A methionine, lying in a helical stretch with a phenylalanine and an arginine, marks the site addressed here on a bacterial FeoA domain protein. The binder is a 91-residue miniprotein. All structures and binding effects described below come from computation, not from experiment.

Target sequence: MNNNSNEKHEHMNSEEDSSSGSAFPLTFASEGQKVRIVALKGGRGFQERLISMGFNAGDEIEIVQSRQQGSVLVASEGGRYILGGGMAQKIMVVQI

Starting binder sequence: MRVFRLKVKIGDKTVIFYIYIFEDEDGDIFYIIKLEDSEITIVIDVTSSSSIEIDIYPSSSLDFTYIDDDDDNTYIIDFDNGYKVRIRRKQ

Here is the predicted structure of the unmutated complex.
Amino acid sequence: MNNNSNEKHEHMNSEEDSSSGSAFPLTFASEGQKVRIVALKGGRGFQERLISMGFNAGDEIEIVQSRQQGSVLVASEGGRYILGGGMAQKIMVVQI
Amino acid sequence: MRVFRLKVKIGDKTVIFYIYIFEDEDGDIFYIIKLEDSEITIVIDVTSSSSIEIDIYPSSSLDFTYIDDDDDNTYIIDFDNGYKVRIRRKQ
Repeated sequence: MNNNSNEKHEHMNSEEDSSSGSAFPLTFASEGQKVRIVALKGGRGFQERLISMGFNAGDEIEIVQSRQQGSVLVASEGGRYILGGGMAQKIMVVQI
Repeated sequence: MRVFRLKVKIGDKTVIFYIYIFEDEDGDIFYIIKLEDSEITIVIDVTSSSSIEIDIYPSSSLDFTYIDDDDDNTYIIDFDNGYKVRIRRKQ
């Protein structure tokens, strides 16, 4: 009668928070929604440009206006910006 | 990256805004418009894969301090890769 078997559970129950499982492109955010940027897709030049204008991972933005085929109007620390040319597809966010 | 500064008269008010246009390594064109005045509504319609139309609404006059003669309702910015951005006054 040996009860010395290992006791393994809960190491898999929850790694940490829940925000990592819900990232989506900014394109799908709705008007009035607040989001946090988690990643910028695209090449380094694209990323550096957005970062220099205040759009970096960790930054929070609010969707003020969006259109199906058009740009998105966002509010951030730096002010209000219209982001166009498919840029919103390359900005990955989580709802906050 | 190209930066355009536009000065637009809307009624009695003059608004200045900046258009930043840049291109990634794949030749895709992106733009950012920074709004200096929160009382302006700008409608942007993307009309084709080879051009981007930006309509300024409402507008009773359009005055380009960087770009254009004052008798033209349409302003076109040509990119080296054949893309263009068209800005027109919308009534």

That methionine is the target's M53, and its companions are F46 and R49. The binder's third strand runs along target residues R80 to G84, making backbone hydrogen bonds from Y31, I33 and L35. Binder F30 and I32 face the target's helical surface, as do Y20 and F22 from the second strand. Every substitution is made in the binder, and each round is compared with the template, the best design so far.

What happens with E25->V in a loop, plus F30->M and I32->L in the third strand? The calculation strongly disfavors the set and finds no reliable pose. E25 only grazes the target, but F30 lies against target F46, M87 and K90, and I32 against M53, Y81, L83 and M87. The replacements are hydrophobic too, so shape may matter here, though no single substitution can be blamed.

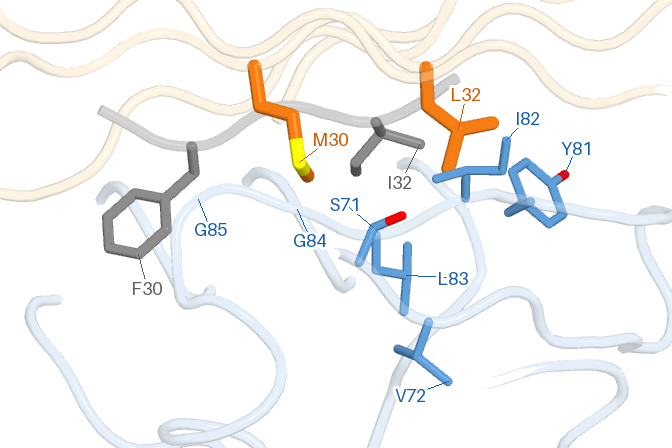
F30->M and I32->L overlaid on the template's pose near target Y81 to G85, with old side chains gray, new ones orange and target residues blue. These views use one predicted model apiece and draw its polar contacts as dashes; some don't hold up in repeat predictions, and the text doesn't count them.

How does the binder fare with M1->E, D24->G and K34->F? Binding is predicted to weaken greatly, and the pose becomes uncertain. In the template, M1 rests on target R49, D24 brushes K90, and K34 lies along Y81. Glycine could loosen the binder's second strand, and a rigid ring may fit worse than lysine's flexible chain.

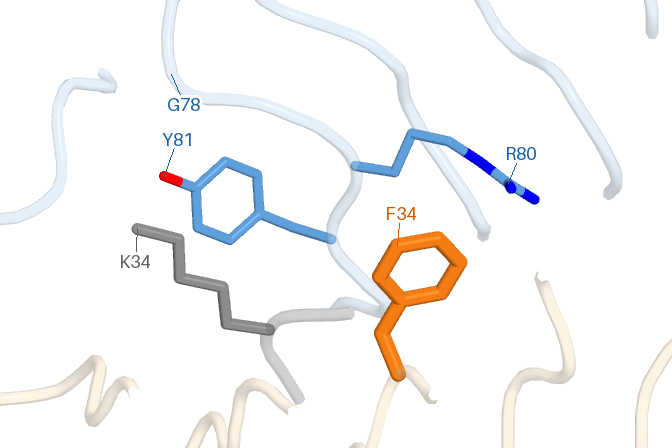
K34->F overlaid on the template's pose beside target G78, R80 and Y81.

And M1->E alone, at the binder's N-terminus? Predicted binding is essentially unchanged, so the template stays. Glutamate trades packing against target R49 for a salt bridge, whose benefit may be offset by the cost of shedding water. The previous round's loss therefore probably involves D24->G, K34->F or both.

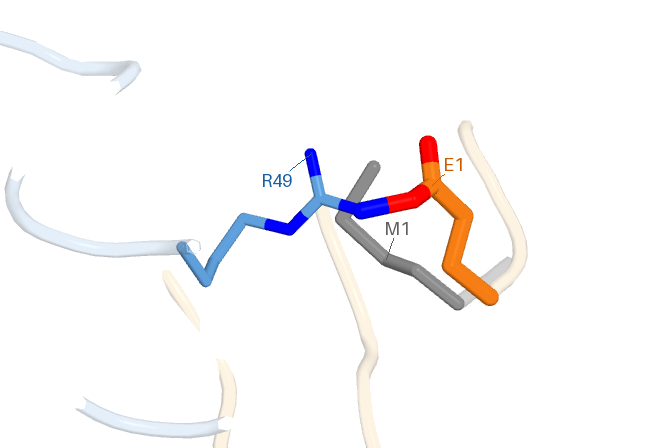
M1->E next to target R49.

What does S38->G do in the loop after the third strand? The calculation is indifferent, and the substitution is not kept. Serine touches target R80 and makes a backbone hydrogen bond to it, whereas glycine has no lasting contact. That interaction appears dispensable.

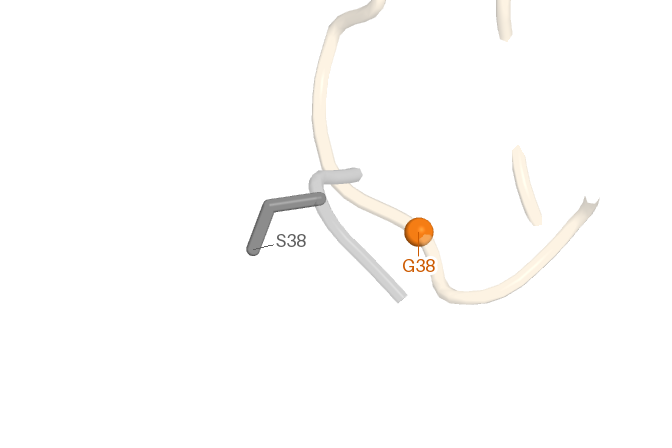
S38->G, with the old binder overlaid on the new pose and no target residue near enough to draw.

What follows from I29->T, F30->W, I32->N and S38->R? The combination is heavily disfavored by the calculation, with no dependable pose. I29 has only a glancing contact with the target. Among the other changes, asparagine brings a polar amide to the hydrophobic patch around target M53 and L83, tryptophan needs more room near F46, and arginine may repel R80. Any of these could contribute.

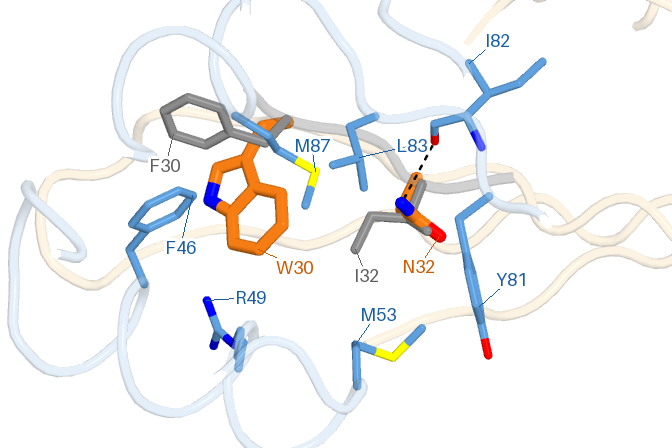
F30->W and I32->N near target F46, M53, L83 and M87.

How about E25->N with the third-strand pair I33->N and K34->E? These are predicted to weaken binding sharply, and no convincing complex emerges. E25 is peripheral, but I33 both hydrogen-bonds to the backbone of target I82 and covers its side chain. Asparagine is less hydrophobic and less suited to a strand, while glutamate reverses the charge beside target Y81.

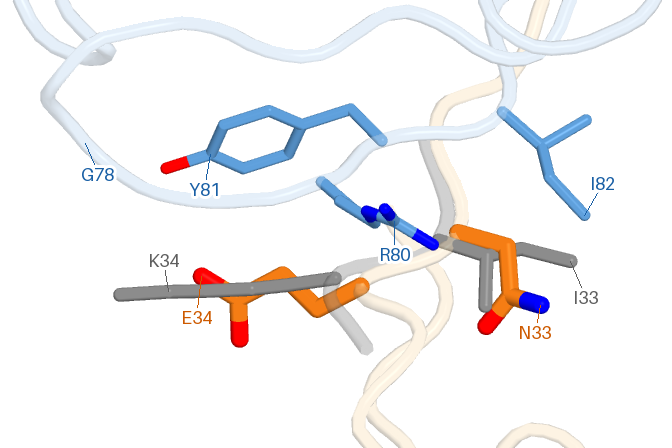
I33->N and K34->E beside target R80, Y81 and I82.

What is the effect of L35->I in the third strand, T47->I and S48->Q in the fourth, and I52->N in a loop? The calculation favors them, and all four enter the template. I35 keeps the backbone bond to target R80, while its packing shifts from R80 to I82, which binder I42 stops covering. A beta-branched side chain plausibly suits this strand pairing. I47 and Q48 only skim the target and N52 stays clear, so the credit cannot be assigned.

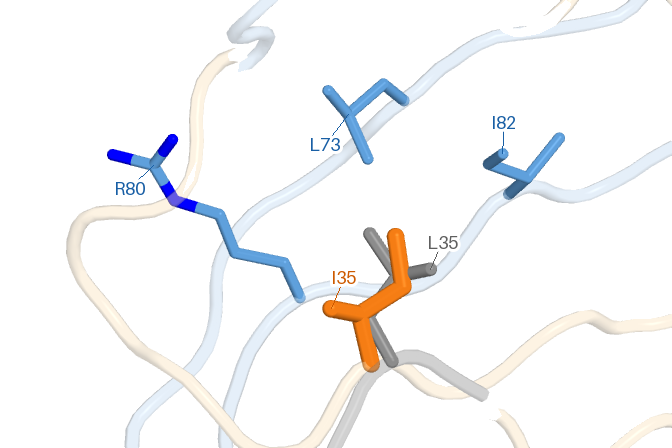
L35->I among target L73, R80 and I82.

What comes of I32->M, in the middle of the third strand? It is predicted to strengthen binding and is carried forward. Methionine retains target M53, Y81, L83 and M87 and also reaches F55, suggesting that its longer, flexible chain fills the patch better. Binder F22 now meets M53 too. The gain comes despite losing a salt bridge from binder D24 to target K90 and some packing on G85.

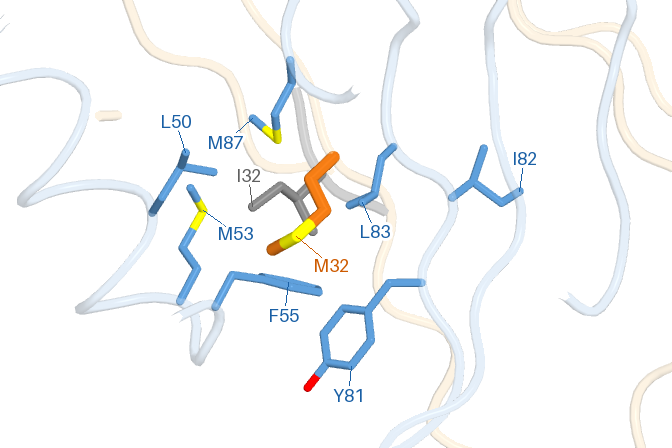
I32->M with target M53, F55, Y81, L83 and M87.

How do F30->L, K34->R, I42->L and D45->Y perform together? Predicted binding falls steeply, and the binder cannot be placed with confidence. Leucine removes the ring facing target F46 and M87, and tyrosine cannot reproduce the salt bridge from fourth-strand D45 to target R67. The changes at K34, on target Y81, and I42, barely reaching Q65, look milder but are not tested separately.

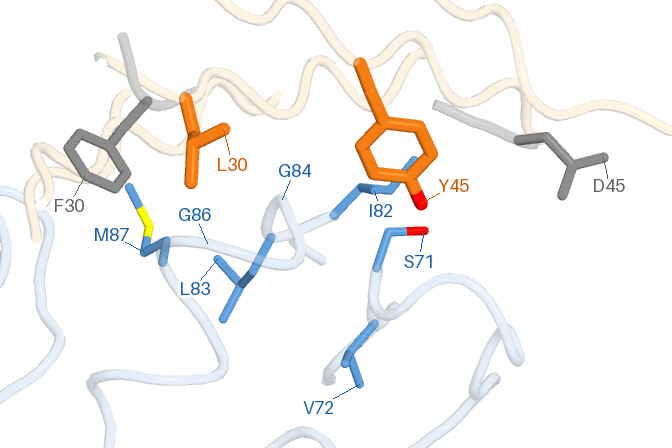
F30->L and D45->Y overlaid on the template's pose, with target residues including I82, L83 and M87.

What about Y31->W in the third strand, Y66->I in the sixth and V85->A in the eighth? The calculation disfavors this trio by a wide margin. Tryptophan keeps the backbone bond to target G84 and spreads onto S71, I82 and L83. However, binder M1 leaves target R49 and M53, and the salt bridge to R67 passes from binder D45 to D63. Binder positions 66 and 85 make no steady target contact, so shrinking them may undermine the binder's own fold.

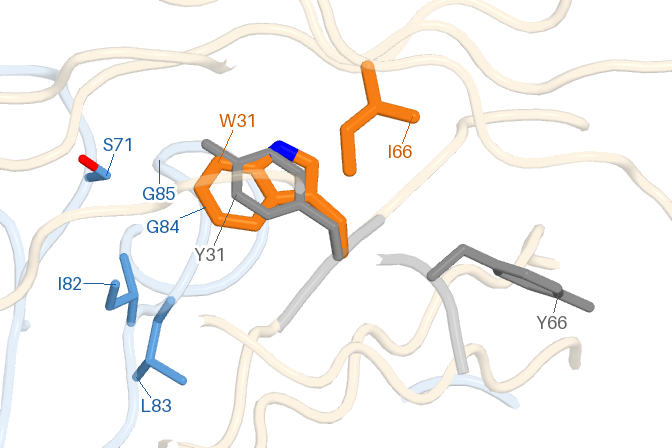
Y31->W and Y66->I, with target S71, I82, L83 and G84.

What if Y31->W comes with I33->V and the loop substitution D63->K? This set is predicted to strengthen binding greatly and becomes the template. W31 again extends its broad ring over target S71, I82, L83 and G84. V33, still hydrophobic and beta-branched, preserves the backbone bond and packing with I82, while K63 has no persistent contact. Tryptophan is a plausible contributor, though never isolated, and the previous loss now seems more likely to stem from its partners there.

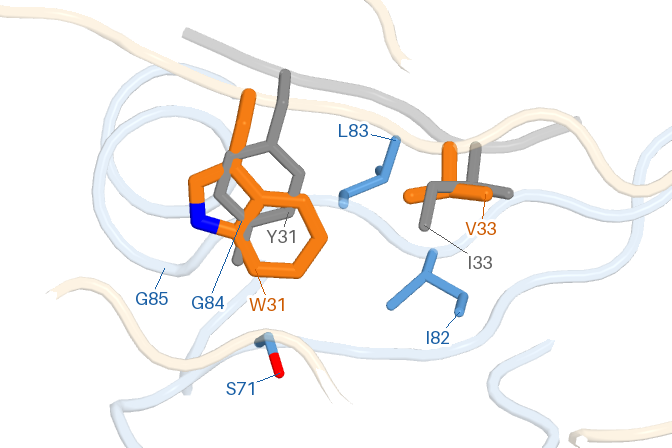
Y31->W and I33->V beside target S71, I82, L83 and G84.

How does the model treat T74->V, in a binder loop? It strongly disfavors the substitution. Neither residue holds a contact with the target. Elsewhere, binder W31 loses target L83 and binder I44 gains a backbone bond to Q65. These shifts hardly explain so large an effect, and the threonine hydroxyl may instead support its own loop.

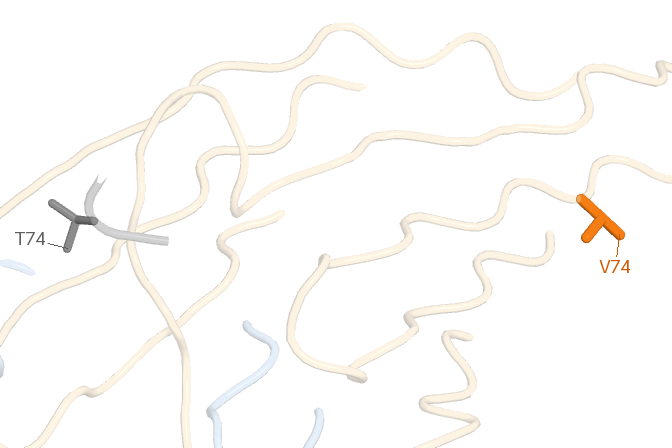
T74->V, with the old binder overlaid on the new pose and no target residue close enough to show.

What results from M1->D, Y20->V, T41->E and I47->D? A large drop in binding is predicted. D1 forms a salt bridge with target R49, and V20 still touches M53, though with a smaller side chain. D47 gives up isoleucine's packing on target Q68, E41 loses faint contacts with L73 and R80, and binder D45 parts from R67. The new charge pair apparently cannot offset the losses.

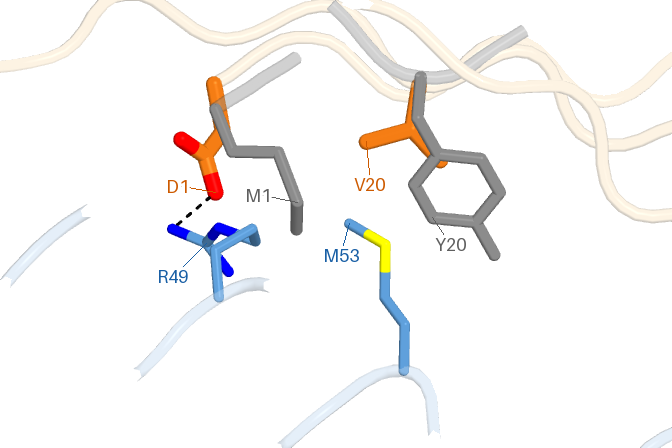
M1->D and Y20->V with target R49 and M53.

Where do F22->P, F30->I, K34->Q and Q48->E lead? They are sharply disfavored by the calculation, leaving no trustworthy pose. Both rings covering target F46 and M87 disappear, and proline, lacking a backbone NH, may disrupt the binder's second strand. The contacts of K34 with target Y81 and of Q48 with Q69 could also suffer.

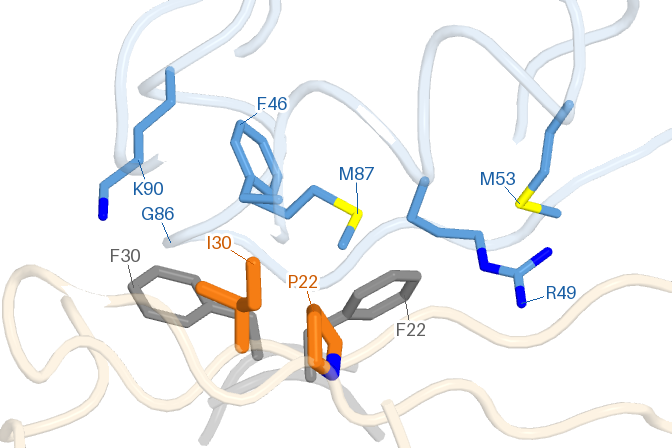
F30->I and F22->P facing target F46, R49, M53 and M87.

What does the loop substitution F79->L do? It is predicted to weaken binding markedly. Neither side chain engages the target, and binder T41 even gains contacts with target Q65 and R80. The interface offers no clear explanation, although the ring may help hold the binder together.

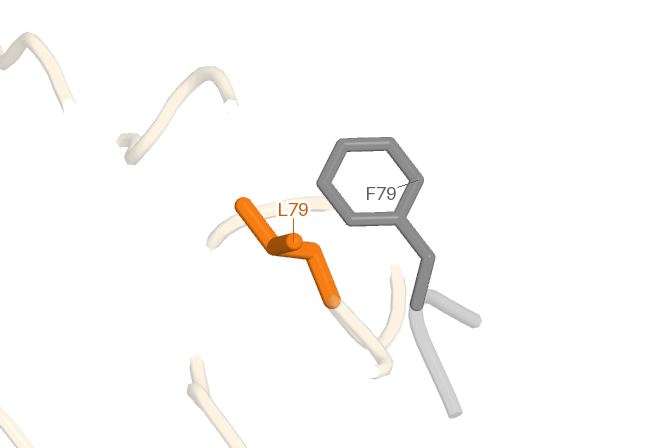
F79->L, with no target residue within drawing distance.

How do F22->Y, F30->H, V33->H and I35->K turn out? The calculation comes down heavily against them and settles on no firm pose. Each adds polarity at a hydrophobic contact: F22 and F30 cover target F46 and M87, while V33 and I35 cover I82. Lysine also brings positive charge near target R80. The individual effects remain unresolved.

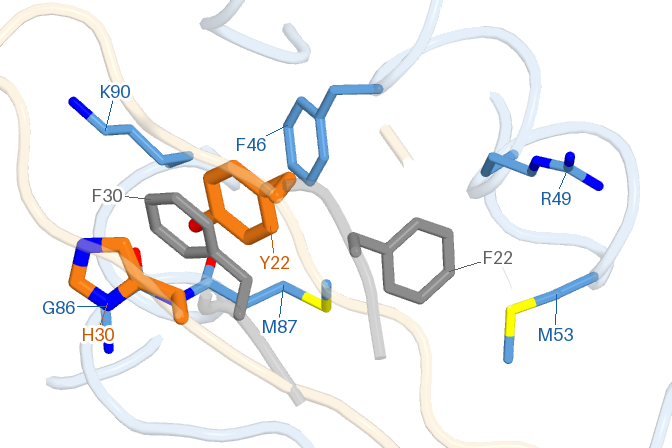
F30->H and F22->Y near target F46, M53, M87 and K90.

The best design overall carries L35->I, T47->I, S48->Q, I52->N, I32->M, Y31->W, I33->V and D63->K. It is predicted to bind far more strongly than the starting design, with a confidently modelled interface.

Final binder sequence: MRVFRLKVKIGDKTVIFYIYIFEDEDGDIFWMVKIEDSEITIVIDVIQSSSNEIDIYPSSSLKFTYIDDDDDNTYIIDFDNGYKVRIRRKQ

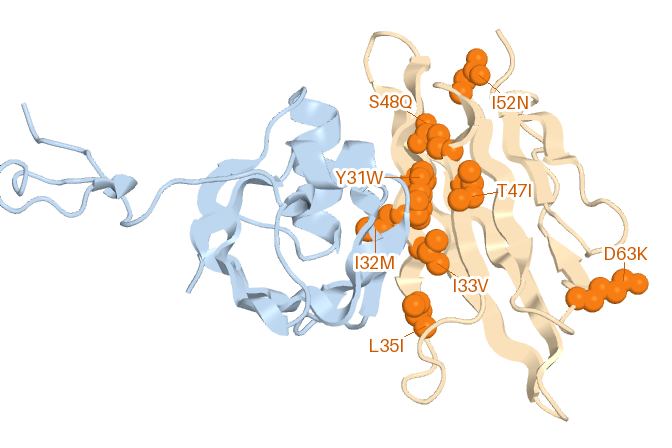
The final complex, with the target pale blue, the binder pale orange and side chains that differ from the start shown as orange spheres.

For this target, the predictions favor a binder strand that pairs through positions 31, 33 and 35 with the backbone of target G84, I82 and R80. The favored design has tryptophan at 31 and beta-branched hydrophobic residues at 33 and 35, all covering target I82. On the strand's other face, methionine at 32 reaches target F55 in the patch formed with M53, Y81, L83 and M87, and it is the only substitution favored on its own.

Binder F22 and F30 cover target F46 and M87, Y20 rests on M53, and K34 lies along Y81. Every variant altering these binder positions is disfavored, though always alongside other changes, so keeping them is the cautious choice. At the edge, binder D45, I47 and Q48 meet target R67, Q68 and Q69, while a salt bridge to R49 brings no predicted gain. The predictions argue against polar side chains on the hydrophobic patches, proline in a contacting strand, and casual changes to binder T74 or F79, which appear to matter without touching the target.